# Side-chain swaps in a nanobody against CD209 antigen-like protein C

Target, CD209 antigen-like protein C from Selachii (possibly a single domain): MGLPCPQDGLYYFSSHTASWEEAQRFCKLLNADLVVINSSEEKKYLHVDMKNTCWIGLHDSVEEGKWHWVDGTDYDSTVKFWRSGQPNGNRNENCAAMTSDGEWHDWPCSSRHRLICEKSV

Starting nanobody, numbered sequentially along the chain: QVQLVESGGGSVQAGGSLRLSCAASGYSLSNYDLGWFRQAPGKEREGVAALLPKDGVSYYADSVKGRFTVSLDNAKNTVYLQMNSLKPEDTALYYCAAVEYDSSSYSGRDSKRYWGQGTQVTVSA

Co-folded model of the target and the binder:
């Protein structure tokens, strides 16, 4: 399997782990970004192919509690799939990952997870 | 402006080795995220290896892991791809790429990407 997979849509699911910033830079190298989840249909599609917790393109590292998608999509206007009780306001957990159950959790950005890249079109 | 020139391609029998070079002029490659890509005839370009010099980490496509190694020689401003145990399916035009990373923005907008012209690798059975 090559690094990009353009035939099956716009997503690449990594087999390696990285910190959140490394993951976003890796995606940028592939001419992509960490995935931005815009709908329940998209989340369901991604969830089917996941095996492990994966970084997504969502963070609040600029201002705690103010979440931003890496592609500039307005966070307040998108559906949210946070696990119950998340995000919990922990100042050390500024990056979001999706777990195998399809829910989002905030994690320290230095944590190492697999990642999902999405090509912008 | 970064200009990238690949070299080191050629024909080799299966099981052989080649080292590709990608020399840069203009700017230091240690300030860029670096990648090797390949494209076989009639196929999409695919990523082969990545090197993030600031973090000291490298990544590889599963098809080449354990056989290929990416490295950067800062003194020569050259990124290398050492290719061992070559297989006919490694036959492709190989490109290097350099991507400028703006650490002041997480939006990913307008990072400049530079490509080389490519160097051909042909592996005979």
């Amino acid at each position: 399997m090559g690094l990009p997979c353009p035939q099956d849509g716009l997503y690449y699911f990594s087999s390696h782990t990285a910190s959140w910033e490394e993951a976003q830079r890796f995606c940028k190298l592939l001419n992509a970004d960490l995935v931005v989840i815009n709908s329940s249909e998209e989340k369901k599609y991604l969830h089917v192919d996941m095996k492990n917790t994966c970084w997504i393109g969502l963070h609040d590292s600029v201002e705690e509690g103010k979440w931003h998608w890496v592609d500039g999509t307005d966070y307040d206007s998108t559906v949210k799939f946070w696990r119950s009780g998340q995000p919990n306001g922990n100042r050390n957990e500024n990056c979001a990952a999706m777990t195998s159950d399809g829910e989002w959790h905030d994690w320290p950005c230095s944590s190492r997870h697999r990642l999902i890249c999405e090509k912008s079109v | 402006q970064v200009q990238l020139v690949e070299s080191g391609g050629g024909s080799v029998q299966a099981g052989g080795s080649l080292r590709l070079s990608c020399a840069a002029s203009g700017y230091s490659l240690s300030n860029y995220d670096l990648g090797w890509f390949r494209q076989a005839p009639g196929k999409e370009r695919e990523g082969v290896a990545a090197l993030l010099p600031k973090d000291g980490v490298s990544y590889y496509a599963d098809s080449v892991k354990g056989r290929f190694t990416v490295s950067l020689d800062n003194a020569k401003n050259t990124v290398y791809l050492q290719m061992n145990s070559l297989k006919p399916e490694d036959t492709a035009l190989y490109y290097c790429a350099a991507v400028e990373y703006d650490s002041s923005s997480y939006s990913g907008r307008d990072s400049k990407r530079y490509w080389g012209q490519g160097t051909q690798v042909t592996v005979s059975a």

All structures and binding effects here were computed rather than measured, and could be mistaken.

## Leu34Phe + Arg113Thr

For the Leu34Phe + Arg113Thr variant, we expected weaker binding than for the starting sequence, our first template. Arg113 in CDR3 had hydrogen-bonded to the target backbone at Lys28 and Leu29, while Leu34 in CDR1 only grazed target Leu29. Threonine was probably too short to replace the arginine, but no reliable pose emerged to check.

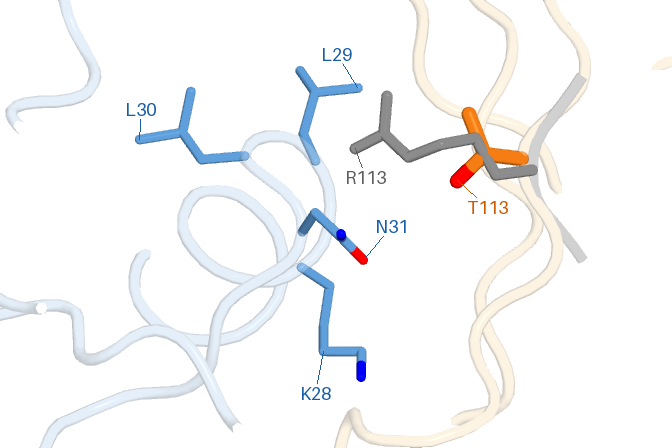
Arg113Thr overlaid on the template pose near target Lys28, Leu29 and Asn31, with the old side chain gray, the new orange and target residues blue. The close-ups each come from a single predicted structure, whose polar contacts are dashed; the description keeps to bonds found in a majority of the models.

## Gly35Asp + Tyr59Asn

With Gly35Asp + Tyr59Asn, predicted binding appeared greatly diminished. Tyr59 in CDR2 had rested against target His16 and Phe26 and hydrogen-bonded to Glu22. The model could not place the variant with confidence. Losing the ring may have hurt, as may putting a charge beside the target's hydrophobic Leu29.

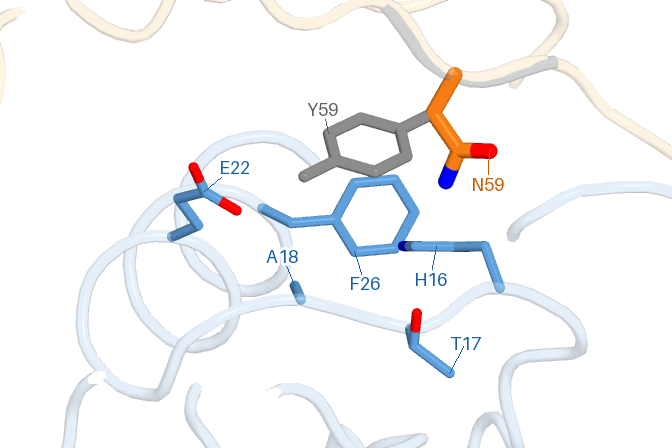
Tyr59Asn overlaid on the template pose near target His16, Glu22 and Phe26.

## Leu34Ile + Gly35Ser

In the model, Leu34Ile + Gly35Ser rendered the binder much less sticky toward the target. Both original residues had only brushed target Leu29, and the variant had no dependable pose, so contacts did not explain the drop.

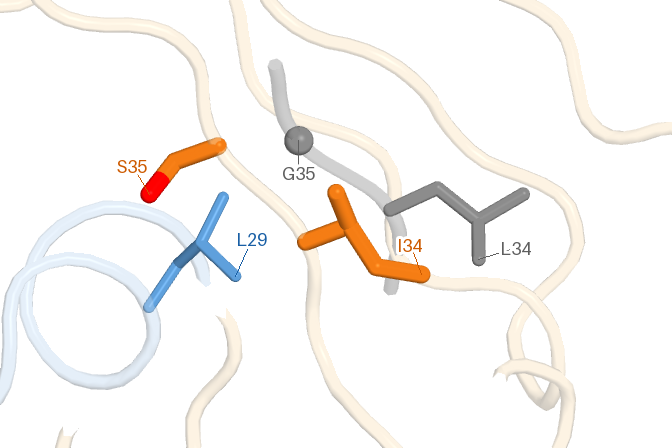
Leu34Ile and Gly35Ser beside target Leu29.

## Gly35Val + Gly108Leu + Arg113His

Gly35Val + Gly108Leu + Arg113His sharply lowered predicted affinity. The binding mode was unresolved. The design removed Arg113's hydrogen-bonding group and added bulk at two glycines, near target Leu29 and near target Lys28 and Val70. Every design replacing Gly35 had now fared badly, suggesting little room there, though none changed it alone.

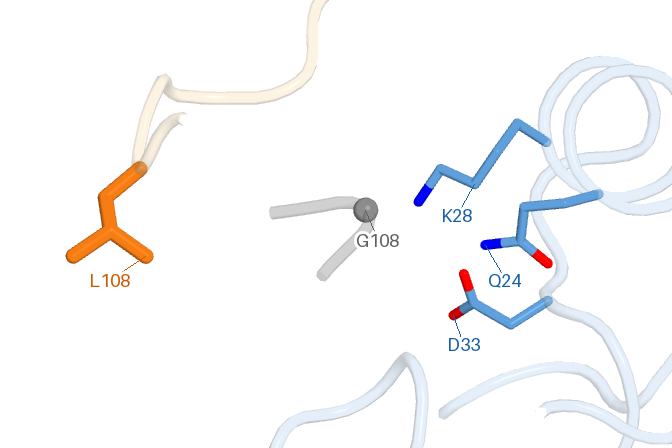
Gly108Leu overlaid on the template pose near target Gln24, Lys28 and Asp33.

## Tyr101Arg + Ser105Pro

For Tyr101Arg + Ser105Pro, we expected stronger binding than the template's. Ser105 in CDR3 had made no lasting contact, whereas proline packed against Glu21 on the target helix and may have stiffened the loop. Arg101 still leaned on target Arg25, but lost the tyrosine's hydrogen bond to Glu21 and brought like charges together. Proline seemed the likelier contributor, though it was not tested alone. This design became the template.

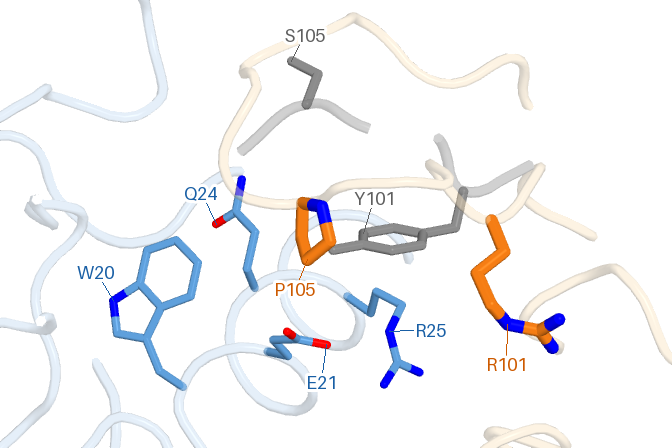
Ser105Pro and Tyr101Arg near target Glu21 and Arg25, with the old binder overlaid on the new pose.

## Leu34Gly + Leu52Phe + Arg101Val

In the presence of Leu34Gly + Leu52Phe + Arg101Val, modelled binding fell steeply. In CDR2, Leu52 had lain against target Glu22, while phenylalanine met Arg25 and Phe26 instead. Val101 scarcely reached target Arg25. Gly34 still skimmed target Leu29, but removing a side chain that usually faces the nanobody's core may have loosened the fold.

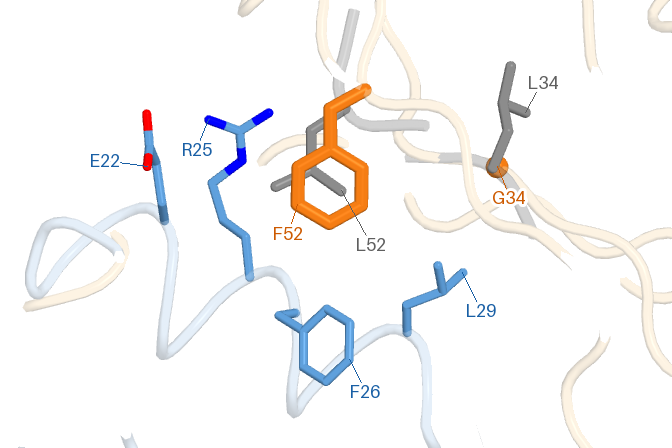
Leu52Phe and Leu34Gly near target Glu22, Arg25, Phe26 and Leu29.

## Leu52Ile + Tyr59Arg + Arg101Trp

Leu52Ile + Tyr59Arg + Arg101Trp made the binder far less sticky in the prediction. No credible pose was found. All three original residues had touched the target's Glu22–Phe26 stretch, and the loss of Tyr59's aromatic packing was one plausible cause.

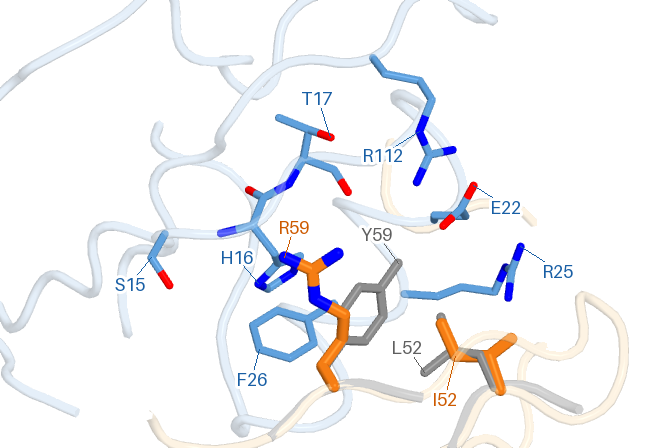
Tyr59Arg and Leu52Ile overlaid on the template pose near target His16, Glu22, Arg25 and Phe26.

## Val99Asp + Pro105Tyr

Val99Asp + Pro105Tyr cut computed affinity substantially. Val99 in CDR3 had packed against target Leu29, which aspartate hardly touched. Tyr105 reached target Gln24, Arg25 and Lys28 in place of Glu21, and binder Tyr106 lost its hydrogen bond to that glutamate. A new salt bridge from binder Asp110 to target Lys28 apparently could not compensate.

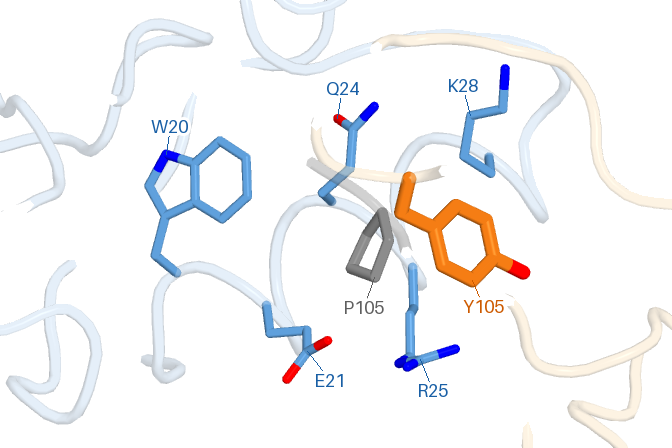
Pro105Tyr near target Glu21, Gln24, Arg25 and Lys28.

## Leu52Tyr + Arg109Ser

For Leu52Tyr + Arg109Ser, we expected much weaker binding than the template's. Tyr52 left target Glu22 to pack against Arg25 and Leu29 and hydrogen-bond to the Phe26 backbone. Binder Tyr59 meanwhile lost its packing on Phe26, so the larger ring may have displaced a useful neighbor. Position 109 stayed at the fringe of target Lys28.

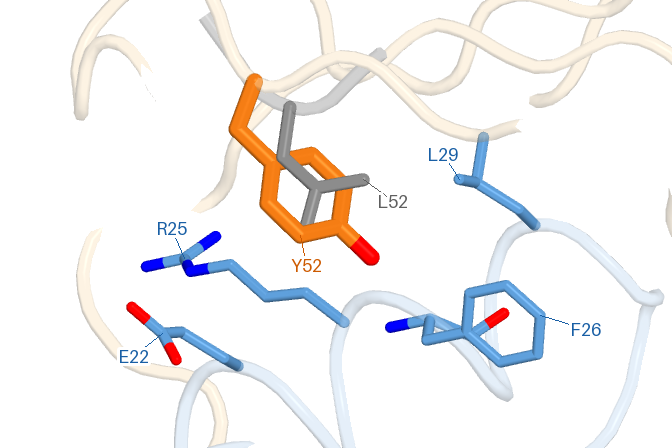
Leu52Tyr near target Glu22, Arg25, Phe26 and Leu29.

## Leu52Asp + Tyr106Asn + Asp110Trp

With Leu52Asp + Tyr106Asn + Asp110Trp, predicted binding was greatly reduced. Tyr106 in CDR3 had covered target Trp20, Glu21, His59, Ser61 and Cys109, far more than asparagine could likely span. Asp52 risked repelling target Glu22, and Trp110 added bulk near target Lys28. Without a trustworthy pose, these remained guesses.

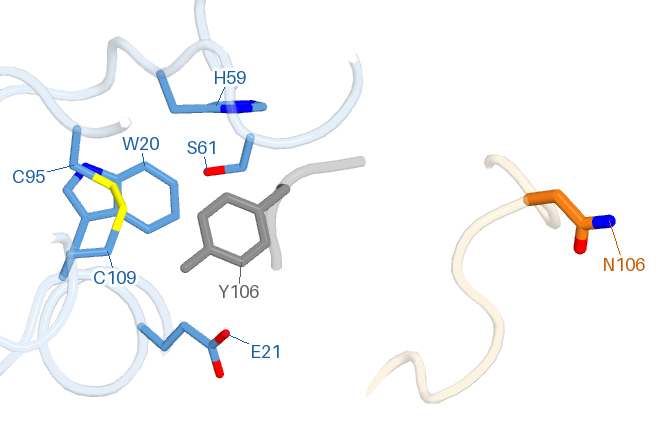
Tyr106Asn overlaid on the template pose near target Trp20, Glu21, His59, Ser61 and Cys109.

## Leu34Asp + Arg113Gln

Leu34Asp + Arg113Gln left the modelled binder less sticky. Gln113 kept the hydrogen bond to the target's Leu29 backbone, but lost the one to Lys28 and the packing against Leu29 and Asn31. Arginine's reach and multiple donors seemed better suited to this helix end. Asp34 remained marginal at the interface and may have placed a charge in the core.

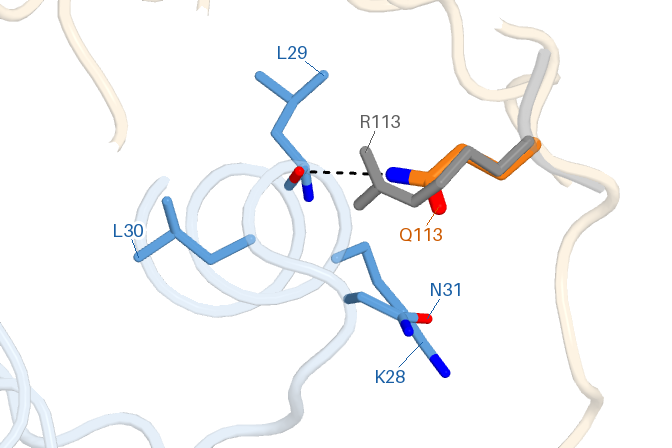
Arg113Gln near target Lys28, Leu29 and Asn31.

## Asp33Gln + Arg101Glu + Tyr106Ile

Asp33Gln + Arg101Glu + Tyr106Ile lowered predicted affinity drastically. The swaps removed CDR1's salt bridge to target Arg25 and Tyr106's ring and hydroxyl. Glu101 might have paired with Arg25, but the pose was too uncertain to tell.

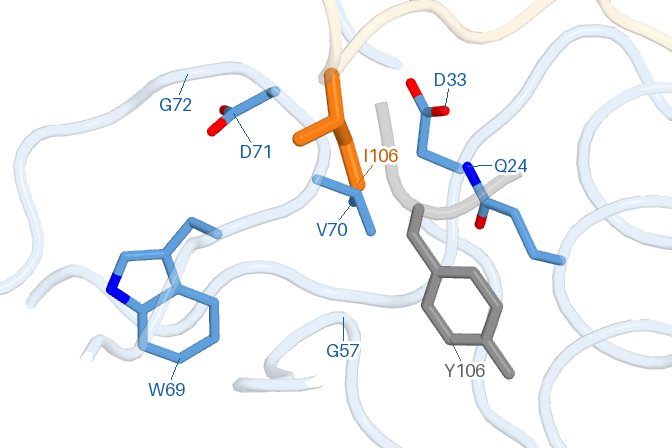
Tyr106Ile overlaid on the template pose, with target Gln24, Asp33, Trp69 and Val70 drawn.

## Asp33His + Gly108Ser

For Asp33His + Gly108Ser, we expected binding far below the template's. Histidine lacked the negative charge that had paired with target Arg25. Gly108 had only glanced off target Val70, but its flexibility may have helped shape CDR3. No convincing complex was obtained.

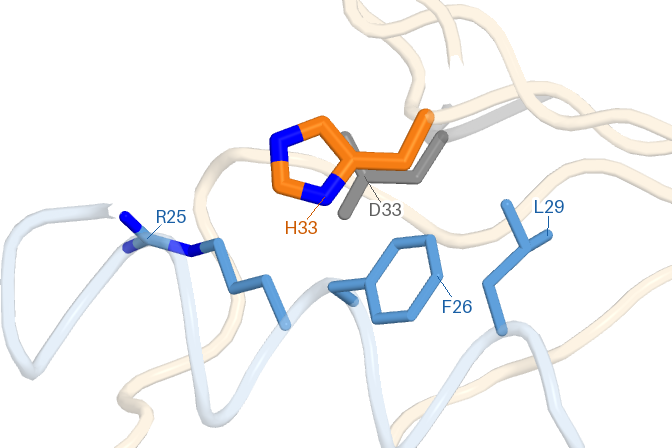
Asp33His near target Arg25, Phe26 and Leu29.

## Asp55Asn + Tyr59Thr

In the presence of Asp55Asn + Tyr59Thr, computed binding appeared diminished. Neutralizing Asp55 in CDR2 relieved a like-charge encounter with target Glu22 but sacrificed a salt bridge to Arg25. Thr59 retained packing on target His16 and Phe26, and hydrogen-bonded to His16 instead of Glu22. Binder Tyr106 also lost its hydrogen bonds to target Glu21 and His59, suggesting that the disturbance spread.

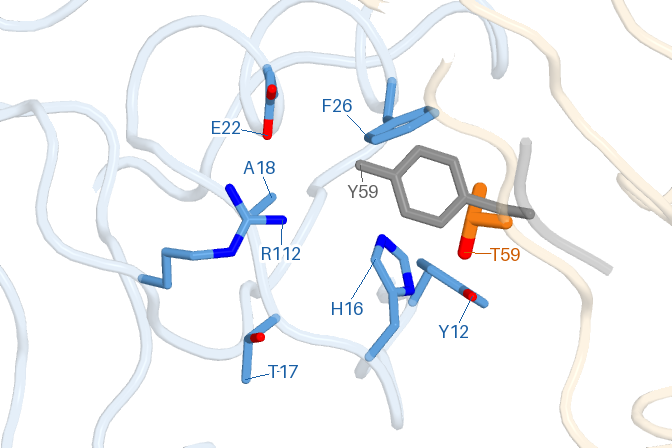
Tyr59Thr near target His16, Glu22 and Phe26.

## Asp33Asn + Tyr59Gly

Asp33Asn + Tyr59Gly made the binder much less sticky in the model. Asn33 gave up the salt bridge to target Arg25 and settled against Leu29. Gly59, with no side chain, made only faint contact with target Tyr12, His16 and Phe26. The pose shifted, and framework Phe37 lost its hold on target Leu29.

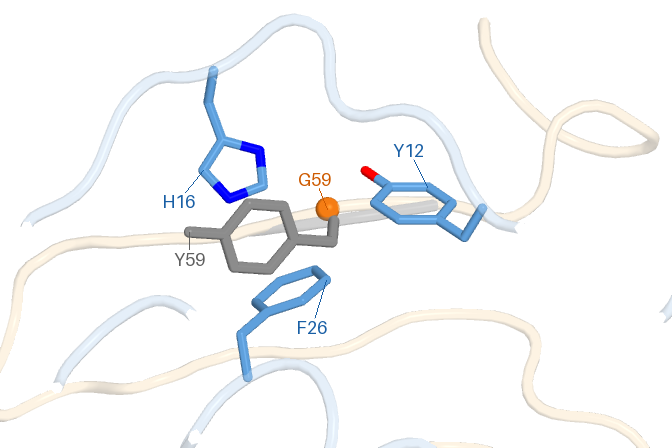
Tyr59Gly near target Tyr12, His16 and Phe26, with the old binder overlaid on the new pose.

## Arg101Tyr + Tyr106Gln

Arg101Tyr + Tyr106Gln raised predicted affinity. The restored Tyr101 packed against target Arg25 without charge repulsion, a plausible source of the gain. Gln106 covered less surface than tyrosine, but kept contact with target Trp20 and His59, including the backbone hydrogen bond to His59. Binder Asp33 lost its salt bridge to Arg25, so that pairing appeared dispensable here. We carried both swaps into the template.

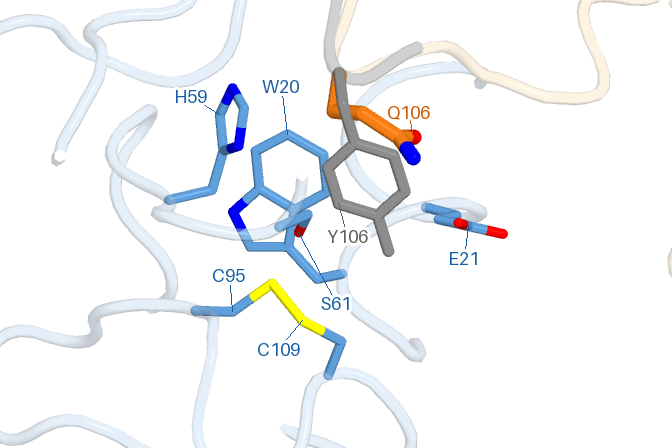
Tyr106Gln near target Trp20, Glu21, His59, Ser61 and Cys109.

## Leu34Arg + Asp55Asn

For Leu34Arg + Asp55Asn, we expected far weaker binding than the new template's. Position 55 again lost its salt bridge to target Arg25, and Arg34, possibly disrupting the core, added no real contact. The binder moved: Asp33 regained Arg25, but Asp102 lost its backbone hydrogen bond to that target residue and Pro105 came off target Glu21.

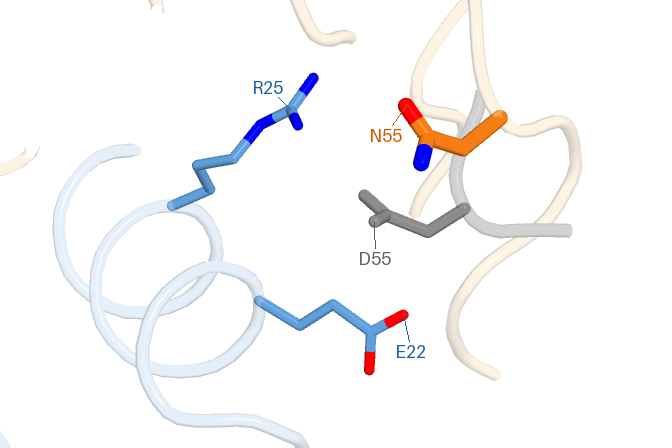
Asp55Asn near target Glu22 and Arg25.

## Leu34Ile + Gln106Tyr + Ser107Leu

With Leu34Ile + Gln106Tyr + Ser107Leu, predicted binding appeared enhanced. Tyr106 recovered its packing against target Glu21, Ser61 and Cys109 and its hydrogen bond to Glu21, while Tyr101 gained a hydrogen bond to target Arg25. Ile34 only brushed target Leu29, and Leu107 just reached target Val62. The contacts pointed to Tyr106, without isolating it. Isoleucine's tolerance here also cast suspicion on Gly35Ser in the earlier pairing. All three swaps were kept.

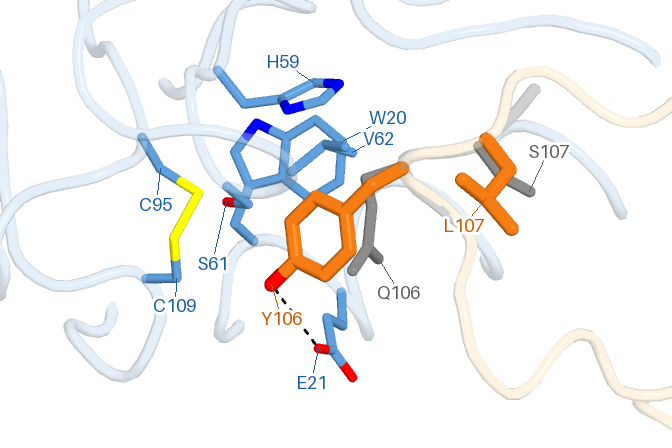
Gln106Tyr and Ser107Leu near target Trp20, Glu21, His59, Ser61, Val62 and Cys109.

## The resulting design

The last design was the best overall, with a confidently modelled interface and predicted binding far stronger than at the start. Its net changes were Leu34Ile + Ser105Pro + Ser107Leu.

Final sequence: QVQLVESGGGSVQAGGSLRLSCAASGYSLSNYDIGWFRQAPGKEREGVAALLPKDGVSYYADSVKGRFTVSLDNAKNTVYLQMNSLKPEDTALYYCAAVEYDSSPYLGRDSKRYWGQGTQVTVSA

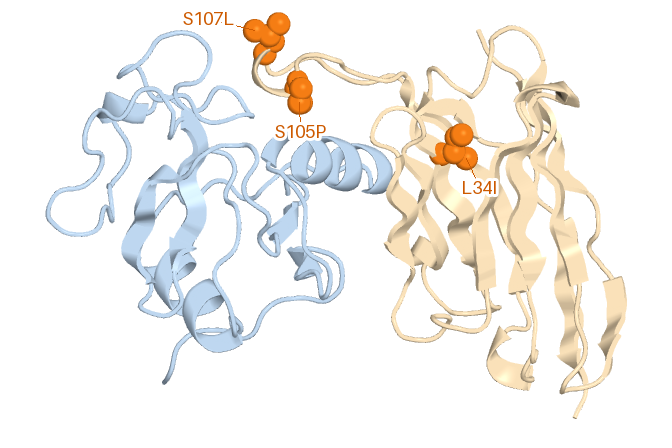
The final complex, with the target pale blue, the binder pale orange and side chains differing from the start as orange spheres.

## What this target wants

The predictions favored a binder gripping the target's Trp20–Leu30 helix and neighboring loops. At target Arg25, they favored an acidic Asp55 and a neutral, aromatic Tyr101. Tyr59 suited the target's His16, Glu22 and Phe26 patch, while hydrophobic Phe37 and Val99 covered target Leu29. Arg113 supplied long-reaching donors for the target backbone at Lys28 and Leu29. Compact Pro105 fitted against target Trp20, Glu21 and Gln24, and Tyr106 bridged to the His59 loop, although glutamine was tolerated there.

Since swaps always came in groups, the cautions were tentative. The predictions favored keeping binder Asp33, Leu52, Gly35 and Gly108, and a branched hydrophobic residue at 34. They disfavored charges at 34, 35 or 99, aromatic bulk at 52 or 105, and giving up Asp55's charge, Tyr59's ring or Arg113's reach.